# A minibinder against a bacterial methyltransferase

The target was a bacterial class I SAM-dependent methyltransferase, from a family of enzymes that transfer methyl groups from S-adenosylmethionine.

Target sequence: MTDTAEAPAIVPYEFSRDWFSGNVPTWRQIIDKNKPRRILEIGSFEGRSTVWMIEHCTVAAQGDVEITCIDTWDGGIEHQKGGQIETSMPDVERRFNANIEIAQGKTPHKAEITRMKMYSNLALAKLIAEGKTEYFDLVYVDGSHQAPDVLIDAVMSFQVLKVGGIMIFDDYLWSMDRPGTQDVLKMPKPAIDAFMNIFQRKMNIFMGAPIGQLYTRKINP

Starting binder, 65 residues: MNMTFEYIKEGDFKTIKAENDEDGVEITLKDDDDDSSSSFKVDVDEYQRMDIDELIKLIQEKFKL

Backbone model:
Amino acid sequence: MTDTAEAPAIVPYEFSRDWFSGNVPTWRQIIDKNKPRRILEIGSFEGRSTVWMIEHCTVAAQGDVEITCIDTWDGGIEHQKGGQIETSMPDVERRFNANIEIAQGKTPHKAEITRMKMYSNLALAKLIAEGKTEYFDLVYVDGSHQAPDVLIDAVMSFQVLKVGGIMIFDDYLWSMDRPGTQDVLKMPKPAIDAFMNIFQRKMNIFMGAPIGQLYTRKINP
Amino acid sequence: MNMTFEYIKEGDFKTIKAENDEDGVEITLKDDDDDSSSSFKVDVDEYQRMDIDELIKLIQEKFKL
Repeated sequence: MTDTAEAPAIVPYEFSRDWFSGNVPTWRQIIDKNKPRRILEIGSFEGRSTVWMIEHCTVAAQGDVEITCIDTWDGGIEHQKGGQIETSMPDVERRFNANIEIAQGKTPHKAEITRMKMYSNLALAKLIAEGKTEYFDLVYVDGSHQAPDVLIDAVMSFQVLKVGGIMIFDDYLWSMDRPGTQDVLKMPKPAIDAFMNIFQRKMNIFMGAPIGQLYTRKINP
Repeated sequence: MNMTFEYIKEGDFKTIKAENDEDGVEITLKDDDDDSSSSFKVDVDEYQRMDIDELIKLIQEKFKL
């Protein structure tokens, strides 16, 4: 018994913002070449990057993928009342959950989504304690913009990323403040620069992409 | 100082390395596809003051990438 003549209904994703689509040309090059199957995402928001990965990573790998999503869905300082991008976080989490279900129904392969609704340092510590060191093919660091948090995320993500795996840093040049008035501890750049300089013998840096995210590869344990 | 860069676009055969030299940092582009290489030097002090984005921009300018 097969009843496959009827096309499935098309259900549109629900997003309030788009901070990802500009990165797609670069992400396609990385995903098509490296074909990651075990993915860690720190900072998922409404799931725009998450659903893109569900749809494209299953196709690139020609198989099942797993994505671990770490987010509190409580928002950062920029999302709170009076912040630069004030946002209703319960609506964000609702959209994330709905969008994931839509994406899972669209892909020809299984995309297993594990949600870790907790702070990233605790989530990463839990993953390490569970033995998921050198486990992920790709880690997307897209959480807090505060430099100390970004540094923690980078260093702990290095532990869970496999040799040959990809680490992508979002918002490398992002700042809440105008140029010349920036509080360097409230932006990702100082942490990313420090991490890359210290880990320079263990990480390669990709060139040839627009500089807004930073794209890297782990080359040594 | 051993920083390596990969070129993300077509031609995966380009590699850029920044390595210590006698009096500075030598930055070398190797293209394994046609077996070519070129390089330039940067003073150690200048190199150490550059952030990653500044270093990328300098490399792209010098090698016309």

The site centred on a target strand running from M203 to M207, flanked by a helix bearing K189, D193, M196 and N197 and by loops bearing Y172, Q200, R201 and I211. The binder's first strand paired with the target strand, and its second helix lay alongside. Residues numbered above 65 are the target's, and lower numbers are the binder's unless stated otherwise.

All structures and binding outcomes here were computed by prediction, and none was measured in an experiment. Each step made one or two swaps in the running best, which at first was the starting binder.

## The paired strand

Step 1 was T4->I, and if this swap were made, binding would probably be compromised. Like threonine, isoleucine rested against N204 and kept the backbone hydrogen bond to I205. Hydrogen bonds disappeared elsewhere, however, from N2 to Q200, from I52 to D193 and from D53 to Y172. The contacts at position 4 itself did not explain the decline, and the swap was dropped.

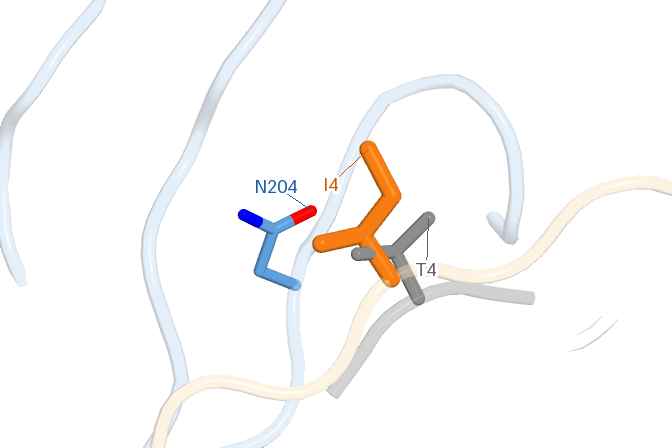
The T4->I swap beside target N204, with the old side chain in gray, the new one in orange and target residues in blue. Dashes in these pictures mark polar contacts in a single prediction; the text follows the consensus of the predictions, so the two can differ.

Step 2 made F5->M, a variant that should bind less tightly than the running best, according to the prediction. Methionine reached the same hydrophobic partners, I205 and M207, while the backbones of N2 and I52 lost their hydrogen bonds to the target. A rigid aromatic ring may have filled this space better than a flexible chain. F5 stayed.

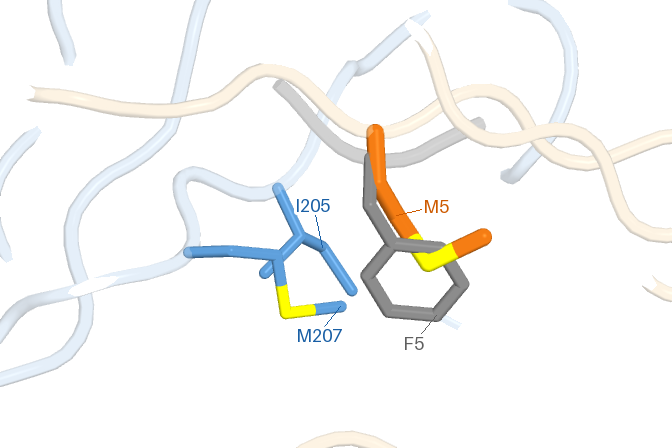
The F5->M swap with target I205 and M207.

Step 3 combined M3->Y and F5->L, and predicted binding was greatly diminished. Tyrosine kept methionine's contacts with Q200 and I205, added packing against M196, and hydrogen-bonded to N197 and the nearby helix backbone. Leucine still met I205 and M207, but D51 and I52 lost contact with D193. Losing the ring at position 5 may again have mattered, though the effects of the swaps could not be separated. Neither was kept.

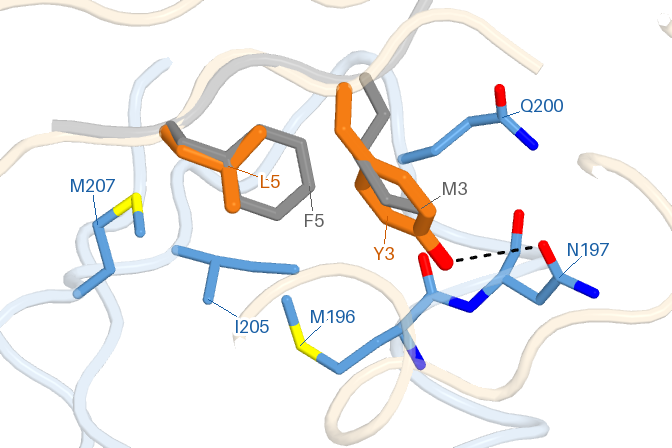
The M3->Y and F5->L swaps with target M196, N197, Q200, I205 and M207.

## The start of the second helix

In step 4, the I52->R and D53->G variant showed sharply reduced predicted binding, and no reliable bound arrangement emerged. I52 had nestled among D193, M196, I205 and L214, while D53 had hydrogen-bonded to Y172 and formed a salt bridge with K189. A charge in a largely hydrophobic pocket and a flexible glycine in a helix were both plausible liabilities. The pair was discarded.

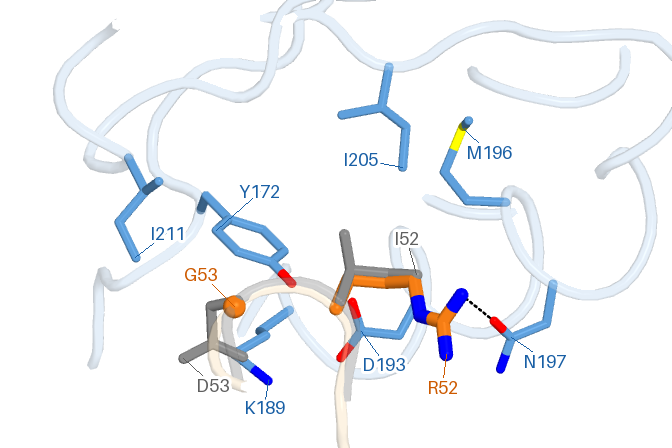
The I52->R and D53->G swaps with target Y172, K189, D193, M196, I205 and I211.

Step 5 brought M1->L and I52->L, with which the binder was expected to bind less tightly. Position 1 only grazed the target with either side chain. L52 kept M196 and I205 but lost L214 and D193, including the backbone hydrogen bond to D193. This suggested that the pocket was sensitive to shape as well as hydrophobicity, although I52->L was not tested alone. The starting binder remained the running best.

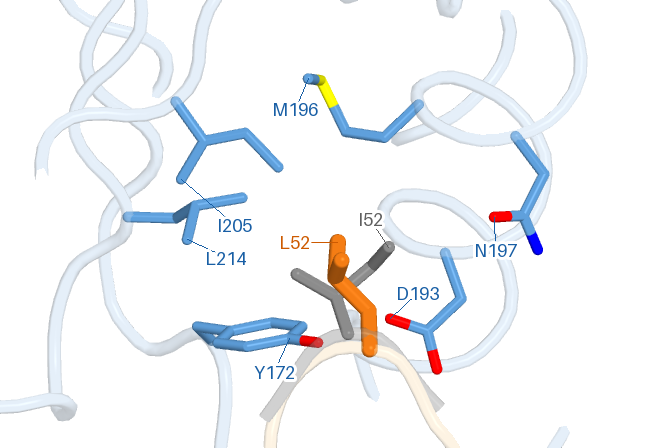
The I52->L swap with target Y172, D193, M196, N197, I205 and L214.

## Side chains along the strand and helix

Step 6 was M3->R, and with it included, the binder was predicted to outbind the running best. Arginine preserved methionine's packing against Q200 and I205 and added hydrogen bonds to N197 and the backbone of M196. Its long hydrocarbon stem and polar tip seemed suited to a spot where a hydrophobic surface met polar groups. The backbone of I52 also gained a hydrogen bond to Y172, while N2 lost its bond to Q200. This variant became the running best.

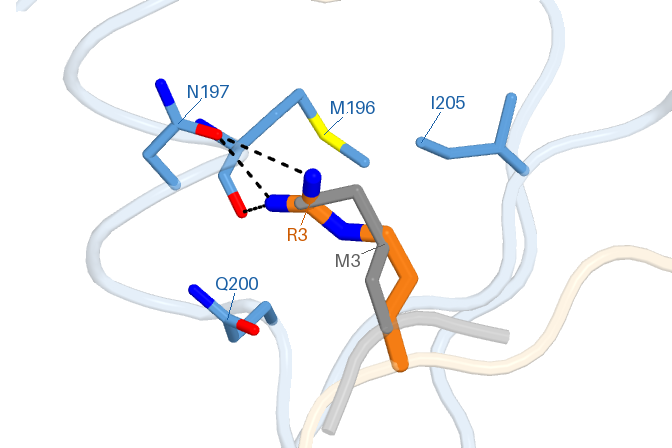
The M3->R swap with target M196, N197, Q200 and I205.

Step 7 tried E6->Q, a swap that would probably weaken binding. Glutamine held the backbone pairing with I205 and M207, the hydrogen bond to N204 and the contact with F206, but it could not form glutamate's salt bridge with R217. Since the two side chains are almost the same size, the missing negative charge was the likeliest cause. E6 was retained.

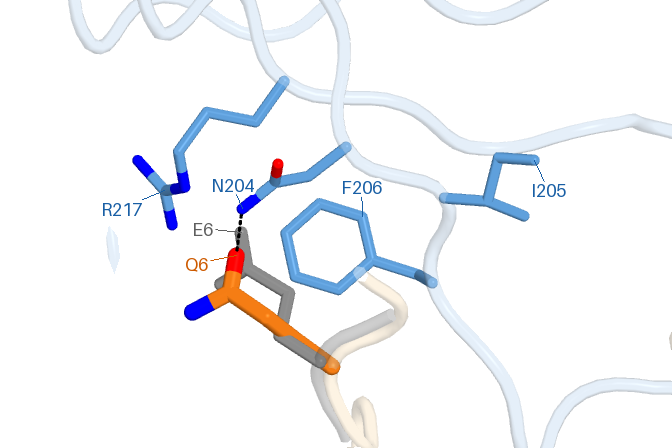
The E6->Q swap with target N204, I205, F206 and R217.

Step 8 made D53->T, and by prediction this variant should bind about as well as the running best. Threonine only brushed the target, giving up the hydrogen bonds to Y172 and the salt bridge with K189. It also removed a negative charge from beside the target's D193, which may have offset those losses. With no clear gain, D53 stayed.

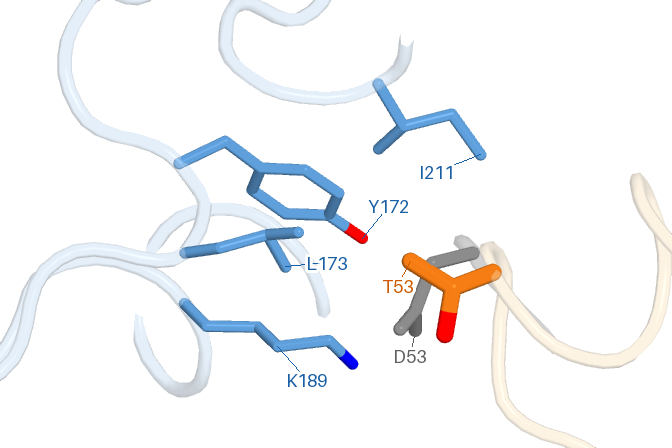
The D53->T swap with target Y172, L173, K189 and I211.

Step 9 was Y7->N, and predicted binding was essentially preserved. Tyrosine had lain against M207 and G208, whereas asparagine made only glancing contact with F206 and M207. Meanwhile, N2 regained its backbone hydrogen bond to Q200. The ring appeared dispensable in this setting, but the swap offered no advantage and was not carried forward.

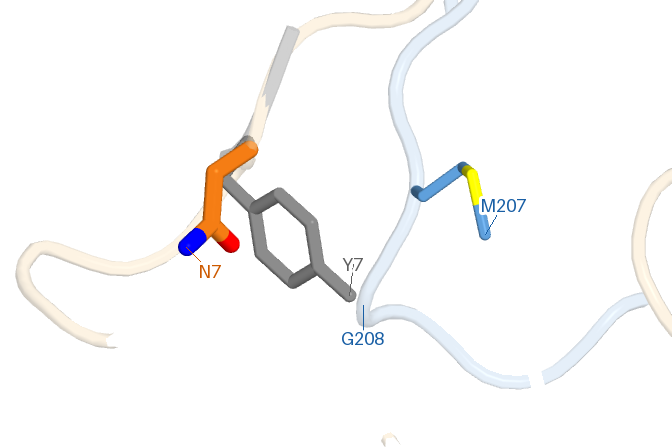
The Y7->N swap with target M207 and G208.

## The ends of the first strand

In step 10, the T4->I and I8->N variant showed improved predicted binding. I4 made the same contacts as threonine. N8 kept the backbone hydrogen bond to M207 but shed isoleucine's packing against the target's Q29, I30, F206 and G208. At the strand's other end, M1 and N2 gained hydrogen bonds to R201, while R3 lost its bond to the M196 backbone.

A smaller, polar residue at position 8 may have let the strand settle differently. T4->I had fared worse alone, but that was before R3 arrived, and I8->N was never tested separately, so neither swap could be given the credit. Both entered the running best.

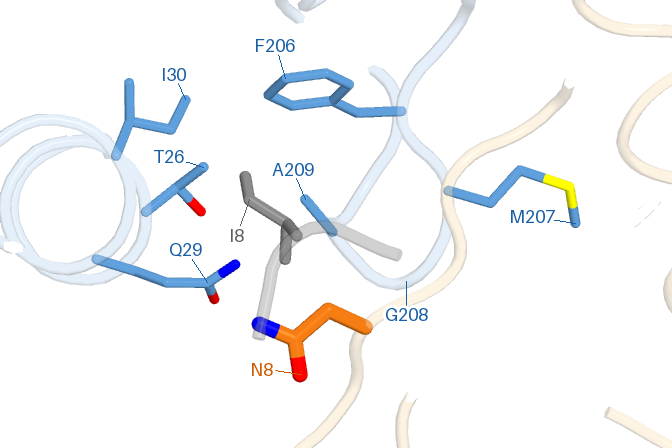
The I8->N swap with target Q29, I30, F206, M207 and G208.

Step 11 paired N2->E with I59->Q, and the binder was expected to bind far less tightly. The prediction gave no dependable placement on the target. N2 had hydrogen-bonded to R201 through both backbone and side chain, and I59 had lain against M207. Glutamate might have seemed a natural partner for R201, but it may have fitted poorly, or glutamine may have disrupted the hydrophobic packing around M207. Both swaps were dropped.

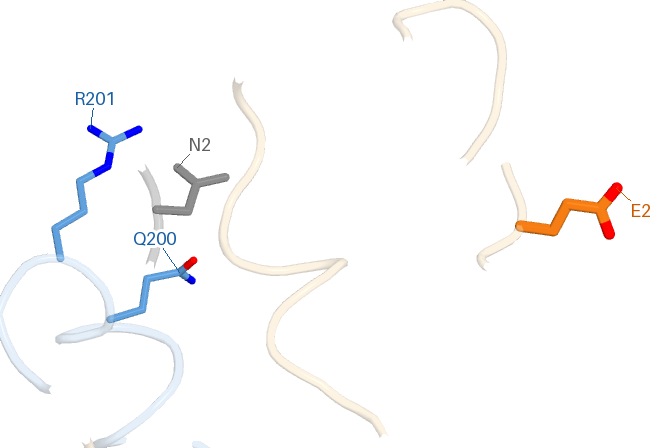
The N2->E swap, with the variant laid onto the earlier design's pose beside target Q200 and R201.

Step 12 combined N2->M and E6->A, and with both present, the binder was predicted to underperform the running best by a wide margin. M2 found no stable contact, leaving the hydrogen bonds to R201 unmade. A6 retained the backbone pairing and touched F206, but lost the N204 hydrogen bond and the R217 salt bridge. M1 and N8 also lost their backbone bonds, so the strand seemed to loosen at both ends. The result agreed with step 7 on the value of E6, without isolating it, and neither swap was kept.

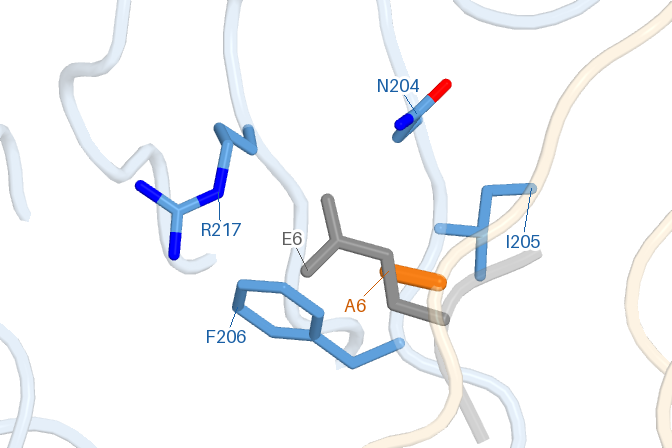
The E6->A swap with target N204, I205, F206 and R217.

## Where the strand and helix met the target's loops

Step 13 joined Y7->N with D53->A, a combination that would probably compromise binding severely. N7 merely skimmed the target's K33 and G208. A53 touched I211 but lost Y172 and K189, and elsewhere the bonds from N2's side chain to R201, N8 to M207 and Y47 to Q200 vanished. Each position had tolerated a swap in an earlier design. Alanine may have been a poorer substitute than threonine, or the losses may have compounded. The running best was unchanged.

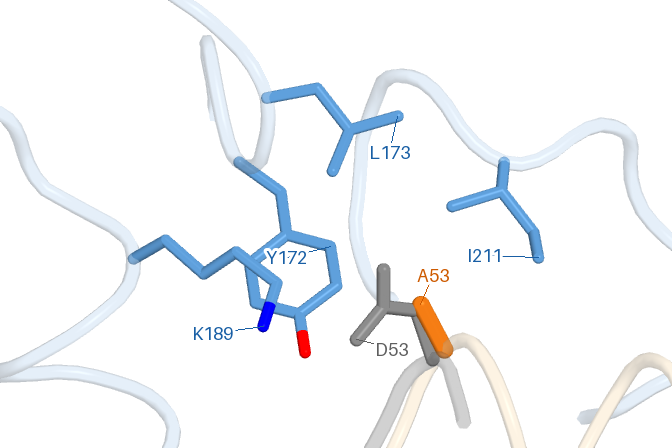
The D53->A swap with target Y172, L173, K189 and I211.

Step 14 made R3->Y, which the prediction indicated should bind less tightly than the running best. Tyrosine still lay against Q200 and I205, and it reached M196, but its hydrogen bonds went to the backbone of M196 and N197 in place of the N197 side chain. I52 lost its bond to Y172 and its packing against D193. As in step 3, the stiff ring may have displaced the start of the binder's helix. R3 stayed.

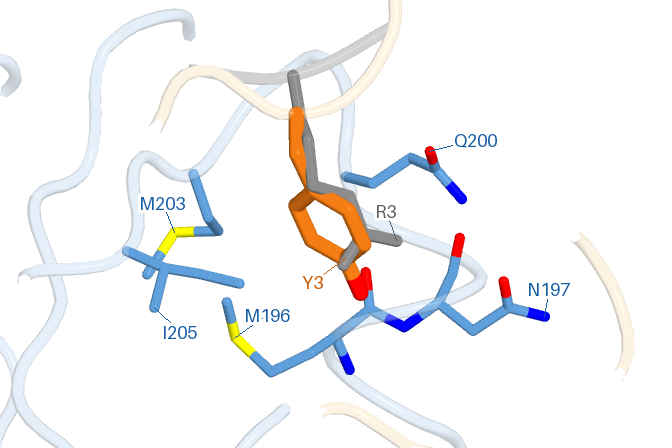
The R3->Y swap with target M196, N197, Q200, M203 and I205.

Step 15 was N8->P, and predicted binding was diminished. Proline gained packing against the target's I30 and F206, but the backbone hydrogen bond to M207 disappeared. Proline has no backbone NH to donate and fits poorly into paired strands, which probably outweighed the added contact. N8 was retained.

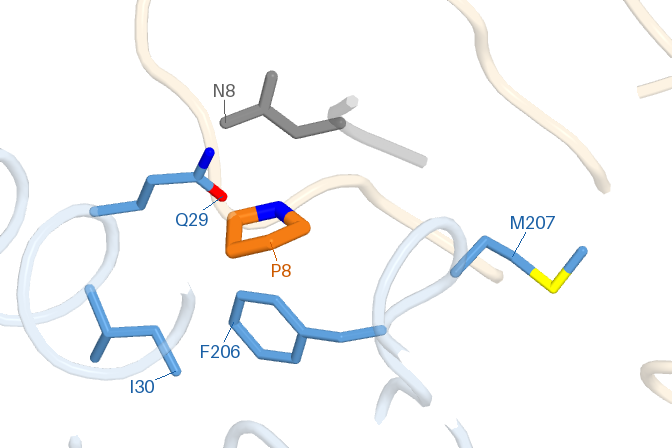
The N8->P swap, with the old binder laid onto the new pose beside target Q29, I30, F206 and M207.

In step 16, the Y7->R variant showed reduced predicted binding. Arginine stayed against M207 but lost G208, and the hydrogen bonds from N8 to M207 and from N2's side chain to R201 were lost. Asparagine had been tolerated here in step 9, so the missing ring alone was an unlikely explanation. The long, charged side chain may instead have disturbed the strand pairing. Y7 stayed.

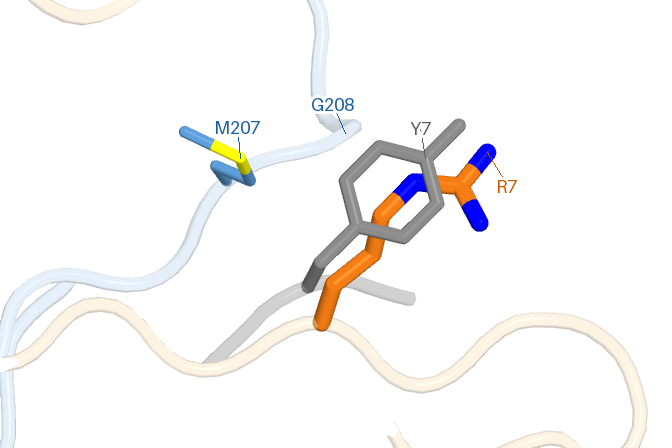
The Y7->R swap with target M207 and G208.

Step 17 introduced D51->Y and I52->W, with which the binder was expected to bind much less tightly. Y51 gave up the salt bridge with K189 and hardly met the target. W52 kept packing against D193, M196 and I205 and hydrogen-bonded to N197, but it lost L214 and the backbone bonds to Y172 and D193. R3 lost its own bond to N197, suggesting that the bulky indole had crowded the site, though the lost salt bridge may also have counted. Neither swap was kept.

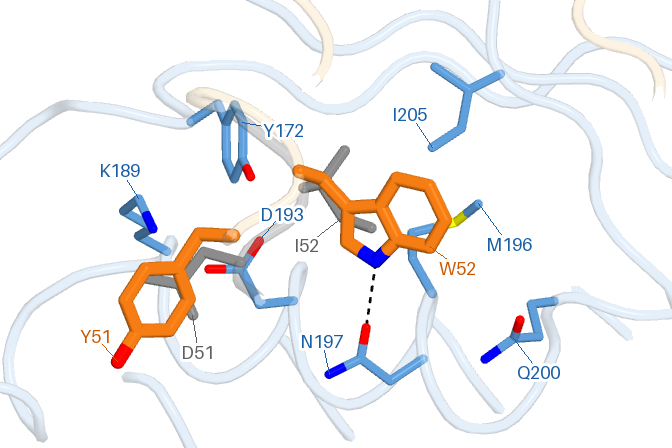
The D51->Y and I52->W swaps with target Y172, K189, D193, M196, N197 and I205.

## The whole interface

The overall best was the design from step 10, carrying M3->R, T4->I and I8->N. It was predicted to bind far better than the starting binder, and its interface was modelled with confidence.

Final binder: MNRIFEYNKEGDFKTIKAENDEDGVEITLKDDDDDSSSSFKVDVDEYQRMDIDELIKLIQEKFKL

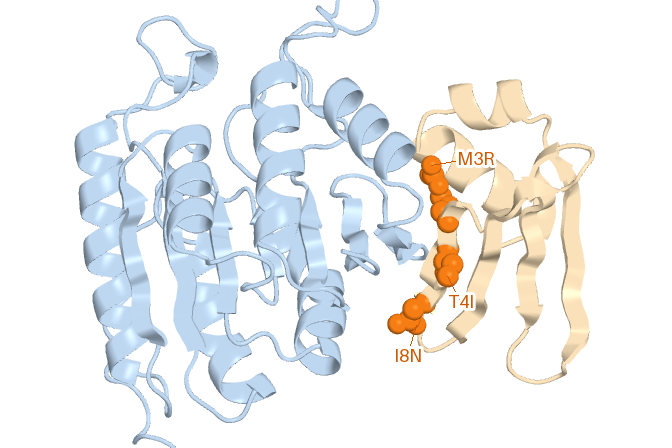
The final complex, with the target in pale blue, the binder in pale orange and the side chains that differ from the start as orange spheres.

The predictions favored a binder strand whose backbone paired with the target from R201 to M207. Along it, they favored arginine at position 3 reaching N197, phenylalanine at 5 over I205 and M207, and a negative charge at 6 facing R217. Asparagine served at positions 2 and 8, and isoleucine at 4, although the evidence for these came largely from paired swaps.

On the helix side, the favored design placed I52 among M196, I205 and L214, D51 beside K189, and I56 and I59 against M207. Every variant that replaced I52 fared worse, always with a second swap present. Positions 7 and 53 each accepted a small polar residue when changed alone.

The predictions argued against tyrosine at 3, methionine at 5, a neutral residue at 6, arginine at 7 and proline at 8. More tentatively, they disfavored charge or bulk at 52 and glycine or alanine at 53. Added contacts did not rescue designs that disturbed the strand pairing or the seating of the helix.